The target is a DUF3300 domain-containing protein from Chitinophagaceae, or possibly one domain of it: MKKLMTLLIAATVFTVTANAQVSVSINIGTQPVWGPTGYDHVDYYYLPDADVYYYVPEKVYIYQNGNTWRRSSSLPARYKNIDLYQAHKVVINNVDKPYLNHAQYQKQYASFKGKHDQTPIRDSKEEKYFENRKHPQHSQWVKDHPDQGKGNNGKGNNGKGNNGNGKGNGRH

The starting binder is a 72-residue minibinder: SDFLFDFLFHFLLRLLIRAMKKQRQKQREKNKRYIKAMKKNGESKALIRRAEAQFAAQDKILEAGIKLAEAQ

Predicted structure:
Amino acid sequence: MKKLMTLLIAATVFTVTANAQVSVSINIGTQPVWGPTGYDHVDYYYLPDADVYYYVPEKVYIYQNGNTWRRSSSLPARYKNIDLYQAHKVVINNVDKPYLNHAQYQKQYASFKGKHDQTPIRDSKEEKYFENRKHPQHSQWVKDHPDQGKGNNGKGNNGKGNNGNGKGNGRH
Amino acid sequence: SDFLFDFLFHFLLRLLIRAMKKQRQKQREKNKRYIKAMKKNGESKALIRRAEAQFAAQDKILEAGIKLAEAQ
């Protein structure tokens, strides 16, 4: 009885731990700067304008090539006219390989084609997005948080009081 | 009978341990791809270190679960 209860508890903790998400601060730091603000966690974007998926953890685009789905760090030239900053993004979380159910997403979100109704992370002034190296405020953020930017080559004295190191990053 | 019950318990325990080890390896590979993508994208060293620390802590808990199951 006691061995069985111990095993059940261990298996439950194991399963919960194995499926745990990365912290909010880690995921926000990995979201692309063309992605929309306001999401503490993103697994996938679906882009109705392009019928393309983006997997945030591995930073890969997922798109159809004939009857197969391809994964790449860059989009083929046929997508050159898609403005990732303006295109509407549908956030899809807690779904494994949502592109295997593409027909449903395409139908459900067809009305978002051509909508430019989201603020990209690039344009946000919320400090939680500044740790991303591609954010326009990143260089200034590093100067303001010298513990976070160890090895910063900047000349400024910003961040000398450790201003905001623990405070500015705690907004997840 | 007691023999059949003991056989089924240990048989199921072996299957469980196999599944746990397989899941741990799958998670380790997923975590490696996560870190690889962060490094390729030039993410900050502080962000990468935080992710590495979380993944190391996760792996220690998964390892302890397997060892506890193996001790039964």

The binder's two helices lie against the target's largely nonpolar N-terminal helix, around Leu7, Phe14 and Thr17, and continue past Val22, Ile26 and Thr30. Near their connecting loop, they meet the target's charged Glu58, Lys59 and Glu131. All structures and binding outcomes here are computational predictions, and none has been measured.

Each variant is compared with the reference, the best design so far. Edited positions always belong to the binder.

## Position 46

With isoleucine in place of Ala46, predicted binding is reduced. Alanine, early in the second helix, rests against target Gln148, whereas isoleucine meets Gly149 instead. The branched side chain may be too bulky beside this target loop. Alanine stays.

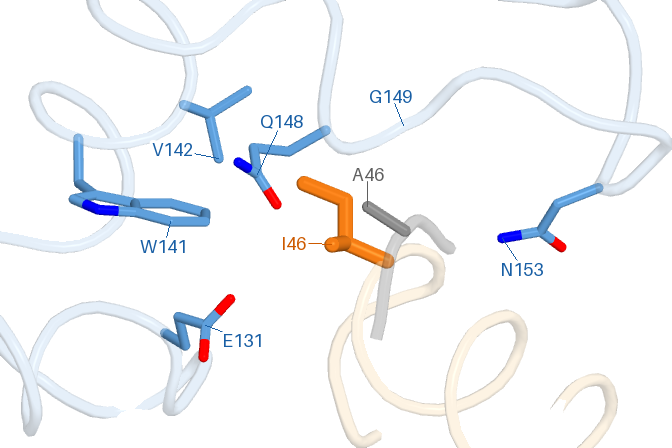
Isoleucine in place of Ala46 near target Gln148 and Gly149, with the old side chain gray, the new one orange and target residues blue. Dashes in these pictures mark polar contacts in a single prediction; the text counts only contacts that most of the models share.

## Positions 37 and 50

Lysine in place of Ala37 and glutamine in place of Arg50 make the modelled interface deteriorate sharply. In the reference, Ala37 fits against target Glu58 and Lys59, while Arg50 lies on target Ile26 and forms a salt bridge with Glu131. The variant cannot be placed reliably on the target. Crowding, repulsion from Lys59 or removal of the salt bridge could each contribute.

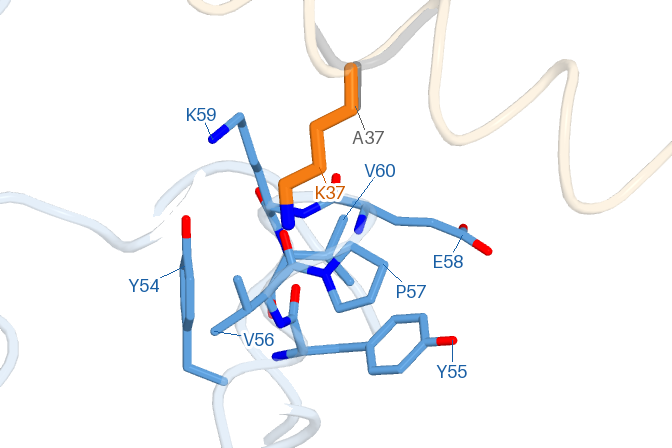
Lysine in place of Ala37 near target Glu58 and Lys59, with the variant superimposed on the earlier design's pose.

## Position 34

Glutamine in place of Tyr34 leaves predicted binding essentially unchanged. Tyrosine reaches from the first helix to target Val22, Ile26, Thr30 and Pro57, hydrogen bonding to Thr30. Glutamine retains only Pro57, and binder Ala37 loses target Lys59. The contacts do not explain why these losses cost so little. The reference keeps tyrosine.

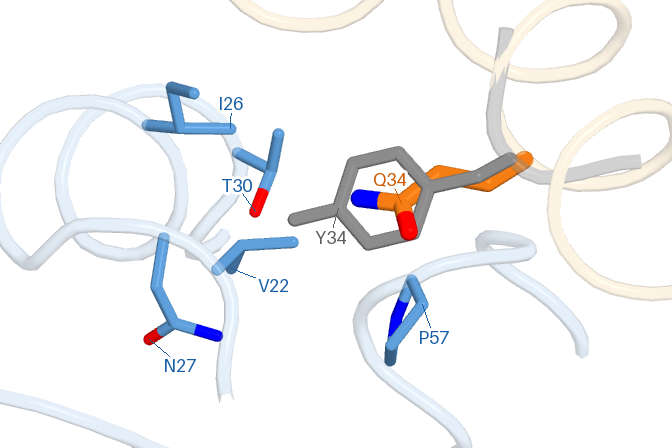
Glutamine in place of Tyr34, with target Val22, Ile26, Thr30 and Pro57.

## Position 43

A variant with serine in place of Glu43 ranks worse. From the connecting loop, glutamate forms a salt bridge with target Lys59. Serine, short and uncharged, makes no lasting target contact, which suggests that the charge pair is useful.

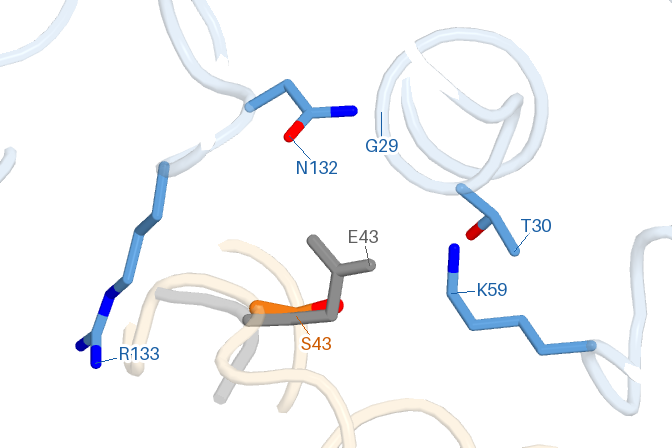
Serine in place of Glu43, near target Lys59 and Arg133.

## Positions 40, 62 and 68

Alanine in place of Lys40, tyrosine in place of Leu62 and alanine in place of Leu68 together give much weaker predicted binding. Lys40 only grazes target Ser73, but Leu62 covers target Phe14, Thr17 and Ala18, and Leu68 covers Thr6 and Ala10. Neither alanine holds a contact, and tyrosine loses Ala18.

Elsewhere, binder Leu16 gains target Ala11, but binder Arg50 leaves target Ile26 and binder Gln58 loses its backbone hydrogen bond and packing with target Thr17. The second helix appears less well seated, though no single edit can be blamed.

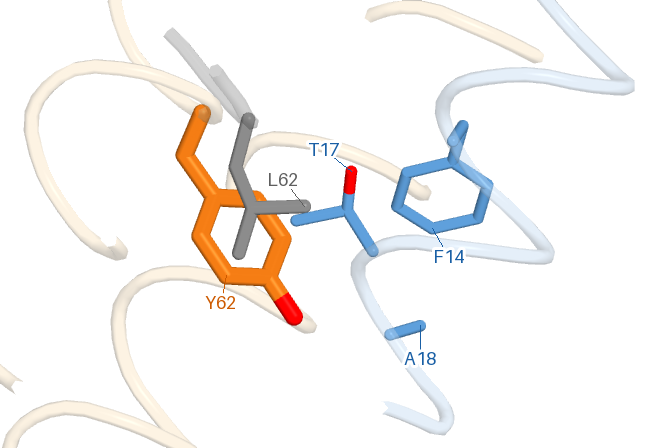
Tyrosine in place of Leu62, with target Phe14, Thr17 and Ala18.

## Position 62

Aspartate in place of Leu62 is disfavored by the calculation. It hydrogen bonds to target Thr17 but gives up leucine's nonpolar packing, and binder Gln58 loses its hydrogen bond to that threonine's backbone. Other contacts shift, including a new salt bridge between binder Asp6 and target Lys3. A charged group is probably a poor match for the surface around target Phe14.

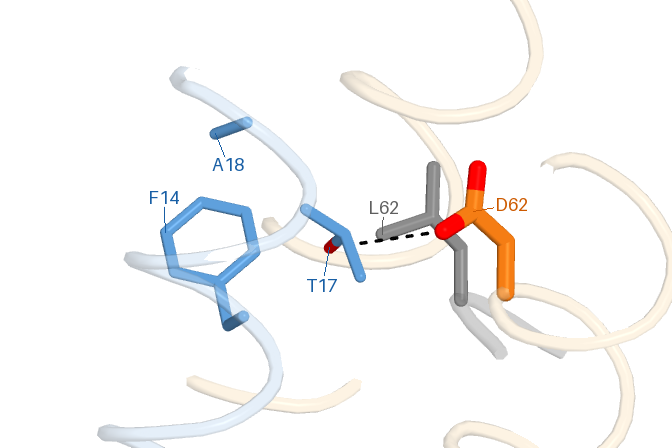
Aspartate in place of Leu62, beside target Phe14, Thr17 and Ala18.

## Positions 61 and 65

With leucine in place of Ile61 and alanine in place of Gly65, the modelled interface improves. Leucine preserves the contact with target Thr17, while alanine's methyl group reaches target Phe14, which glycine did not. Binder Arg24 also gains target Phe14, and binder Gln72 gains target Thr6. Both new residues favor helices more than their predecessors, so the benefit may combine packing with a steadier helix. Both enter the reference.

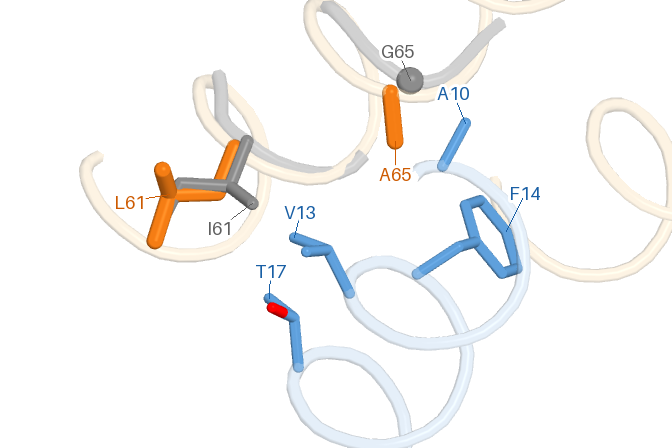
Leucine in place of Ile61 and alanine in place of Gly65, with target Phe14 and Thr17.

## Position 72

Predicted binding is about the same with threonine in place of Gln72. Either polar residue at the binder's C-terminus contacts target Thr6, although in the variant binder Phe9 loses target Lys3. Glutamine remains in the reference.

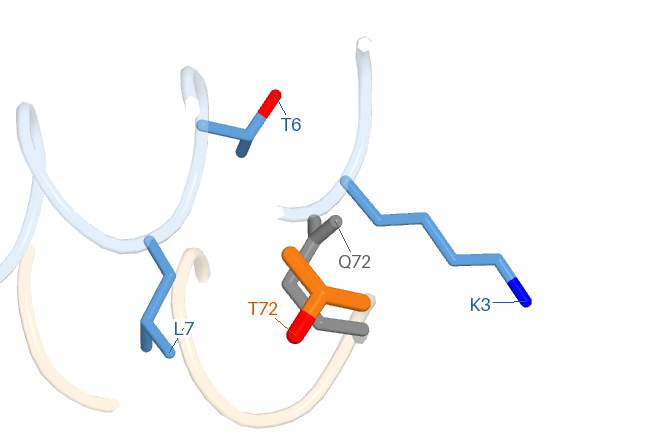
Threonine in place of Gln72, with target Lys3, Thr6 and Leu7.

## Positions 33 and 66

Histidine in place of Arg33, combined with asparagine in place of Ile66, ranks far worse. Histidine still touches target Glu58 but lacks arginine's salt bridge. Asparagine still touches target Phe14 but presents a polar amide to the ring. Binder Ala37 also loses target Lys59. Either edit may spoil the chemical match while keeping the same neighbor.

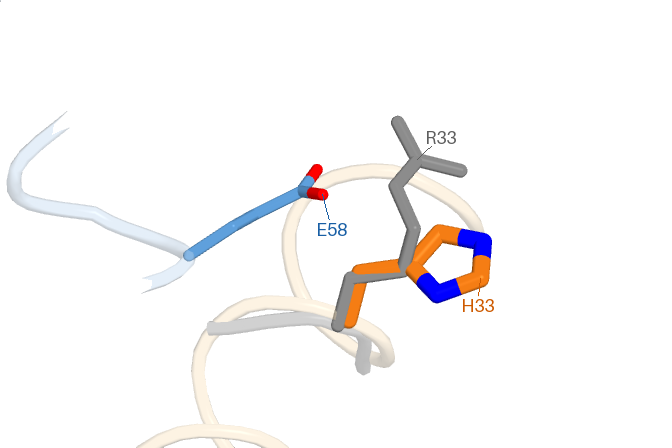
Histidine in place of Arg33, beside target Glu58.

## Position 24

Glutamine in place of Arg24 makes little difference to predicted binding. Both side chains lie against target Phe14, so the positive charge seems dispensable for this first-helix contact. The edit is not retained.

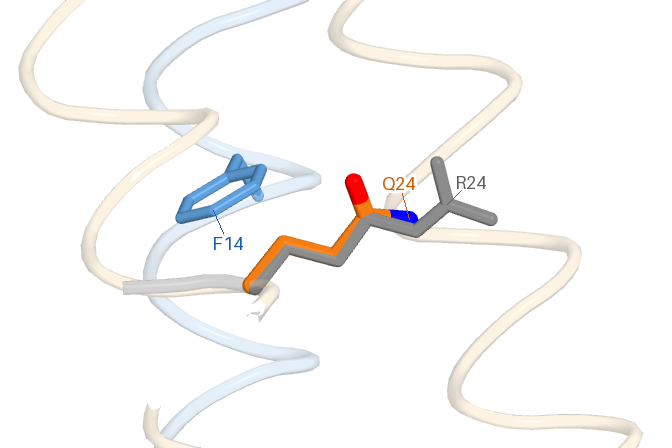
Glutamine in place of Arg24, beside target Phe14.

## Position 13

Predicted binding is stronger with glycine in place of Leu13. Leucine lies against target Leu7, which glycine only brushes, and binder Ala37 loses target Lys59. The contacts do not account for the gain, and glycine usually destabilizes helices. Removing bulk might let neighboring residues settle better. This variant becomes the reference.

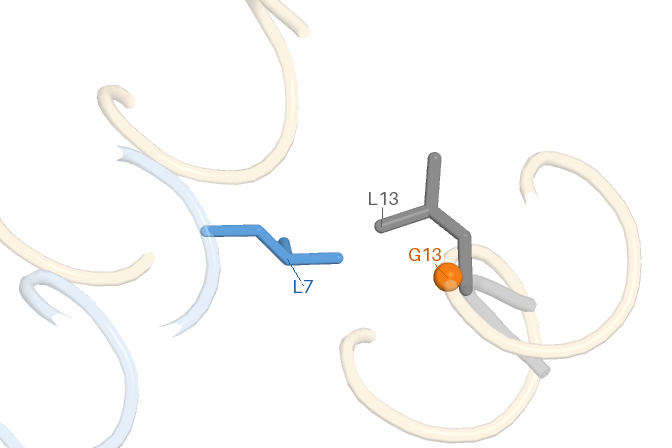
Glycine in place of Leu13, beside target Leu7.

## Positions 27, 71 and 72

Valine in place of Gln27, serine in place of Ala71 and threonine in place of Gln72 are together favored by the calculation. Valine makes a nonpolar contact with target Ala18, which glutamine hardly reached. Serine lightly touches target Thr6, where alanine had no steady partner. Threonine extends the terminal contact from target Thr6 to Lys3 and Leu7.

Threonine alone was neutral in an earlier reference, so the gain may depend on the other edits or the changed background. All three are carried forward.

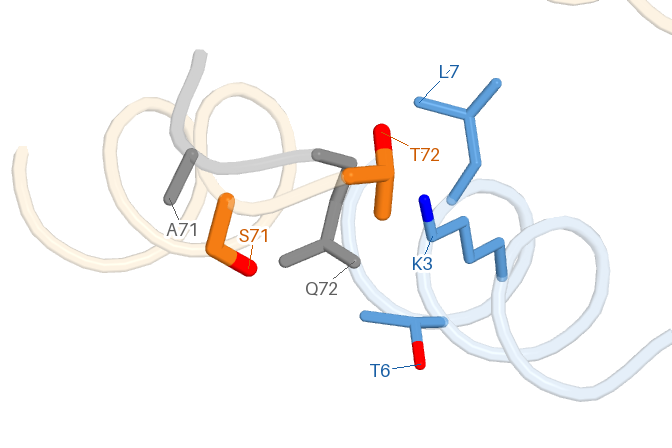
Threonine in place of Gln72 and serine in place of Ala71, with target Lys3, Thr6 and Leu7.

## Positions 27, 47 and 62

Lysine in place of Val27, alanine in place of Leu47 and phenylalanine in place of Leu62 greatly reduce predicted binding. No dependable bound arrangement emerges. Judging from the reference, the edits put a charge near target Ala18, shrink the side chain covering target Ile26, Gly29 and Glu131, and add a rigid ring beside target Phe14. Their effects cannot be separated.

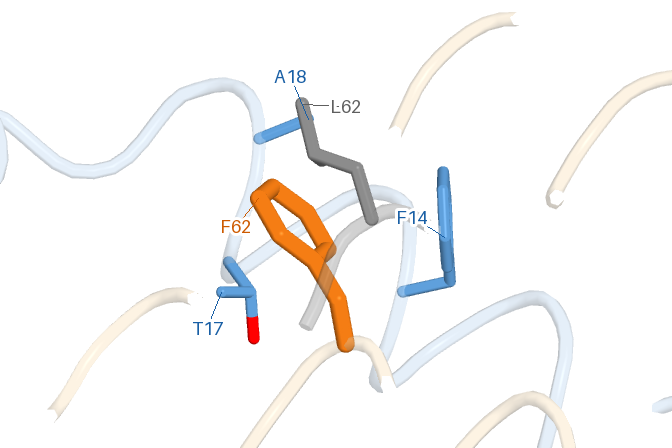
Phenylalanine in place of Leu62, with target Phe14, Thr17 and Ala18.

## Positions 9, 47 and 55

A variant carrying glycine in place of Phe9, glutamate in place of Leu47 and tyrosine in place of Phe55 ranks much worse. Its position on the target is uncertain. Glycine removes the ring that covered target Lys3, Leu4 and Leu7, glutamate could repel target Glu131, and tyrosine adds a hydroxyl near nonpolar target Val22. Any of these might be responsible.

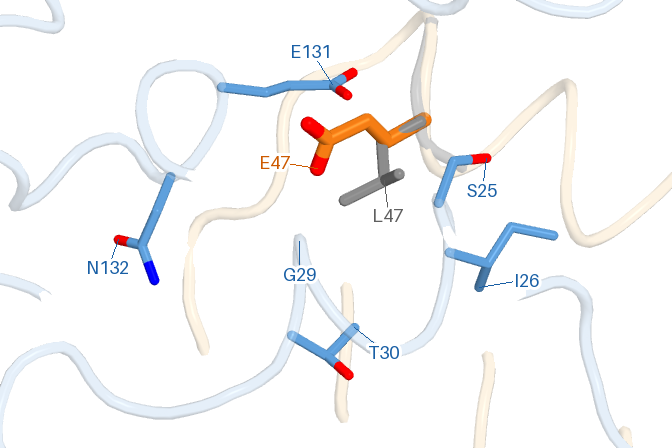
Glutamate in place of Leu47 near target Ile26, Gly29 and Glu131, with the variant superimposed on the earlier design's pose.

## Position 49

With histidine in place of Arg49, predicted binding is effectively unchanged. Arginine only skims target Asp147, so probably little is lost when histidine makes no steady contact. Binder Asn41 gains a hydrogen bond to target Lys134 without evident benefit. Arginine is kept.

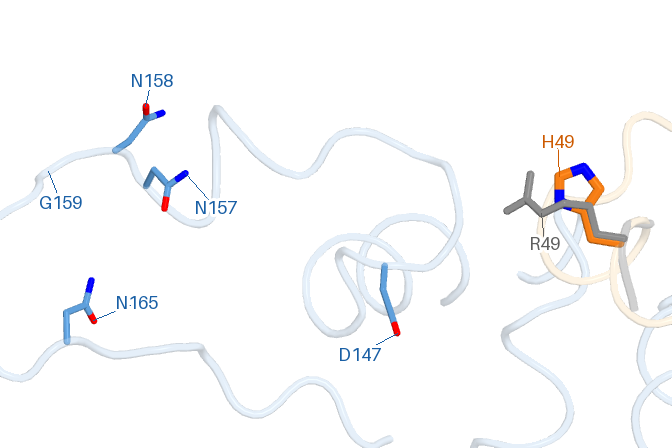
Histidine in place of Arg49, near target Asp147.

## Position 23

Methionine in place of Gln23 ranks about level with the reference. Both flexible side chains rest on target Phe14, and the hydrogen bond from binder Asn41 to target Lys134 appears again. Extra nonpolar character seems to offer little here, and glutamine stays.

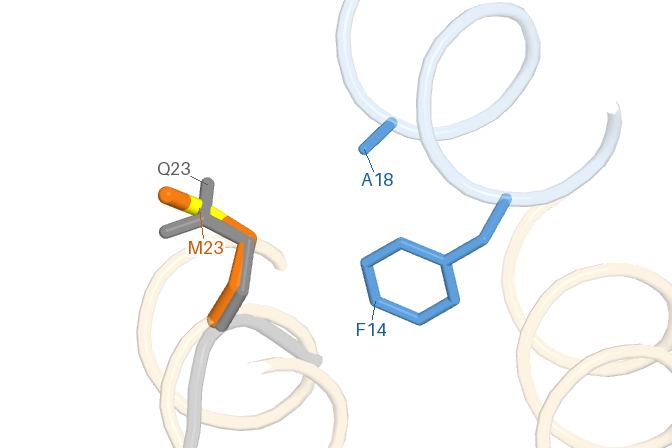
Methionine in place of Gln23, with target Phe14 and Ala18.

## Positions 40, 49 and 62

The modelled interface deteriorates greatly with glutamate in place of Lys40, proline in place of Arg49 and tyrosine in place of Leu62. The first two edits give up only marginal contacts, and tyrosine retains target Phe14, Thr17 and Ala18.

Packing shifts elsewhere, however. Binder Ala65 and Leu68 gain target Val13 and Ile9, while binder Arg24, Val27 and Leu47 lose target Phe14, Ala18 and Ile26, respectively. Proline may distort the second helix, or tyrosine's bulk may displace it.

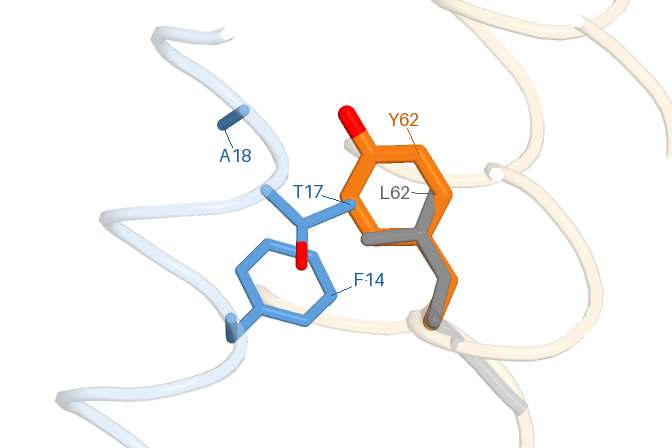
Tyrosine in place of Leu62, against target Phe14, Thr17 and Ala18.

## The resulting design

The best design carries Gly13, Val27, Leu61, Ala65, Ser71 and Thr72. It ranks far better than the start, and its interface is predicted with confidence.

Its sequence is: SDFLFDFLFHFLGRLLIRAMKKQRQKVREKNKRYIKAMKKNGESKALIRRAEAQFAAQDKLLEAAIKLAEST

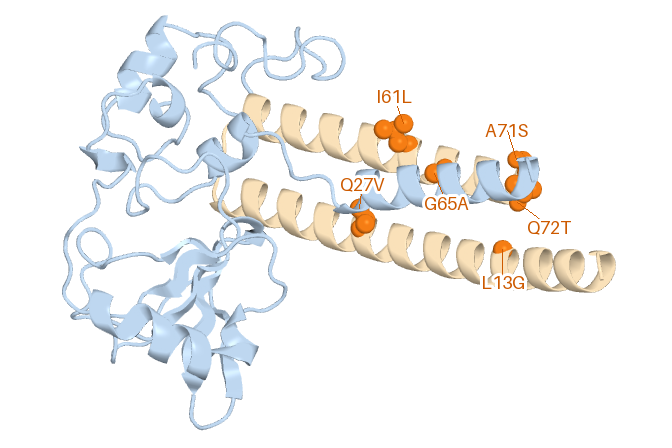
The whole final complex, with the target pale blue, the binder pale orange and side chains that differ from the start shown as orange spheres.

The predictions favor close, mostly nonpolar packing along the target's N-terminal helix. Binder Leu62, Ala65 and Ile66 gather around target Phe14, with Leu61 at target Thr17 and Val27 at target Ala18. Binder Phe9, Leu68 and Thr72 cover the helix's beginning, while position 13 does better with glycine than leucine. Farther along, binder Leu47 and Phe55 cover target Ile26 and Val22, and binder Gln54 and Gln58 hydrogen bond to the target backbone.

Near the loop, the predictions favor a small residue at binder position 46 and complementary charges. The clearest case is binder Glu43 with target Lys59. Support for binder Arg33 with target Glu58, and binder Arg50 with target Glu131, comes only from combined edits.

Binder positions 23, 24, 34 and 49 tolerate the single replacements tried. The calculation disfavors isoleucine at 46, serine at 43 and aspartate at 62. Aromatic residues at 62, alanine or glutamate at 47, and proline at 49 also warrant caution, although each appears only alongside other edits.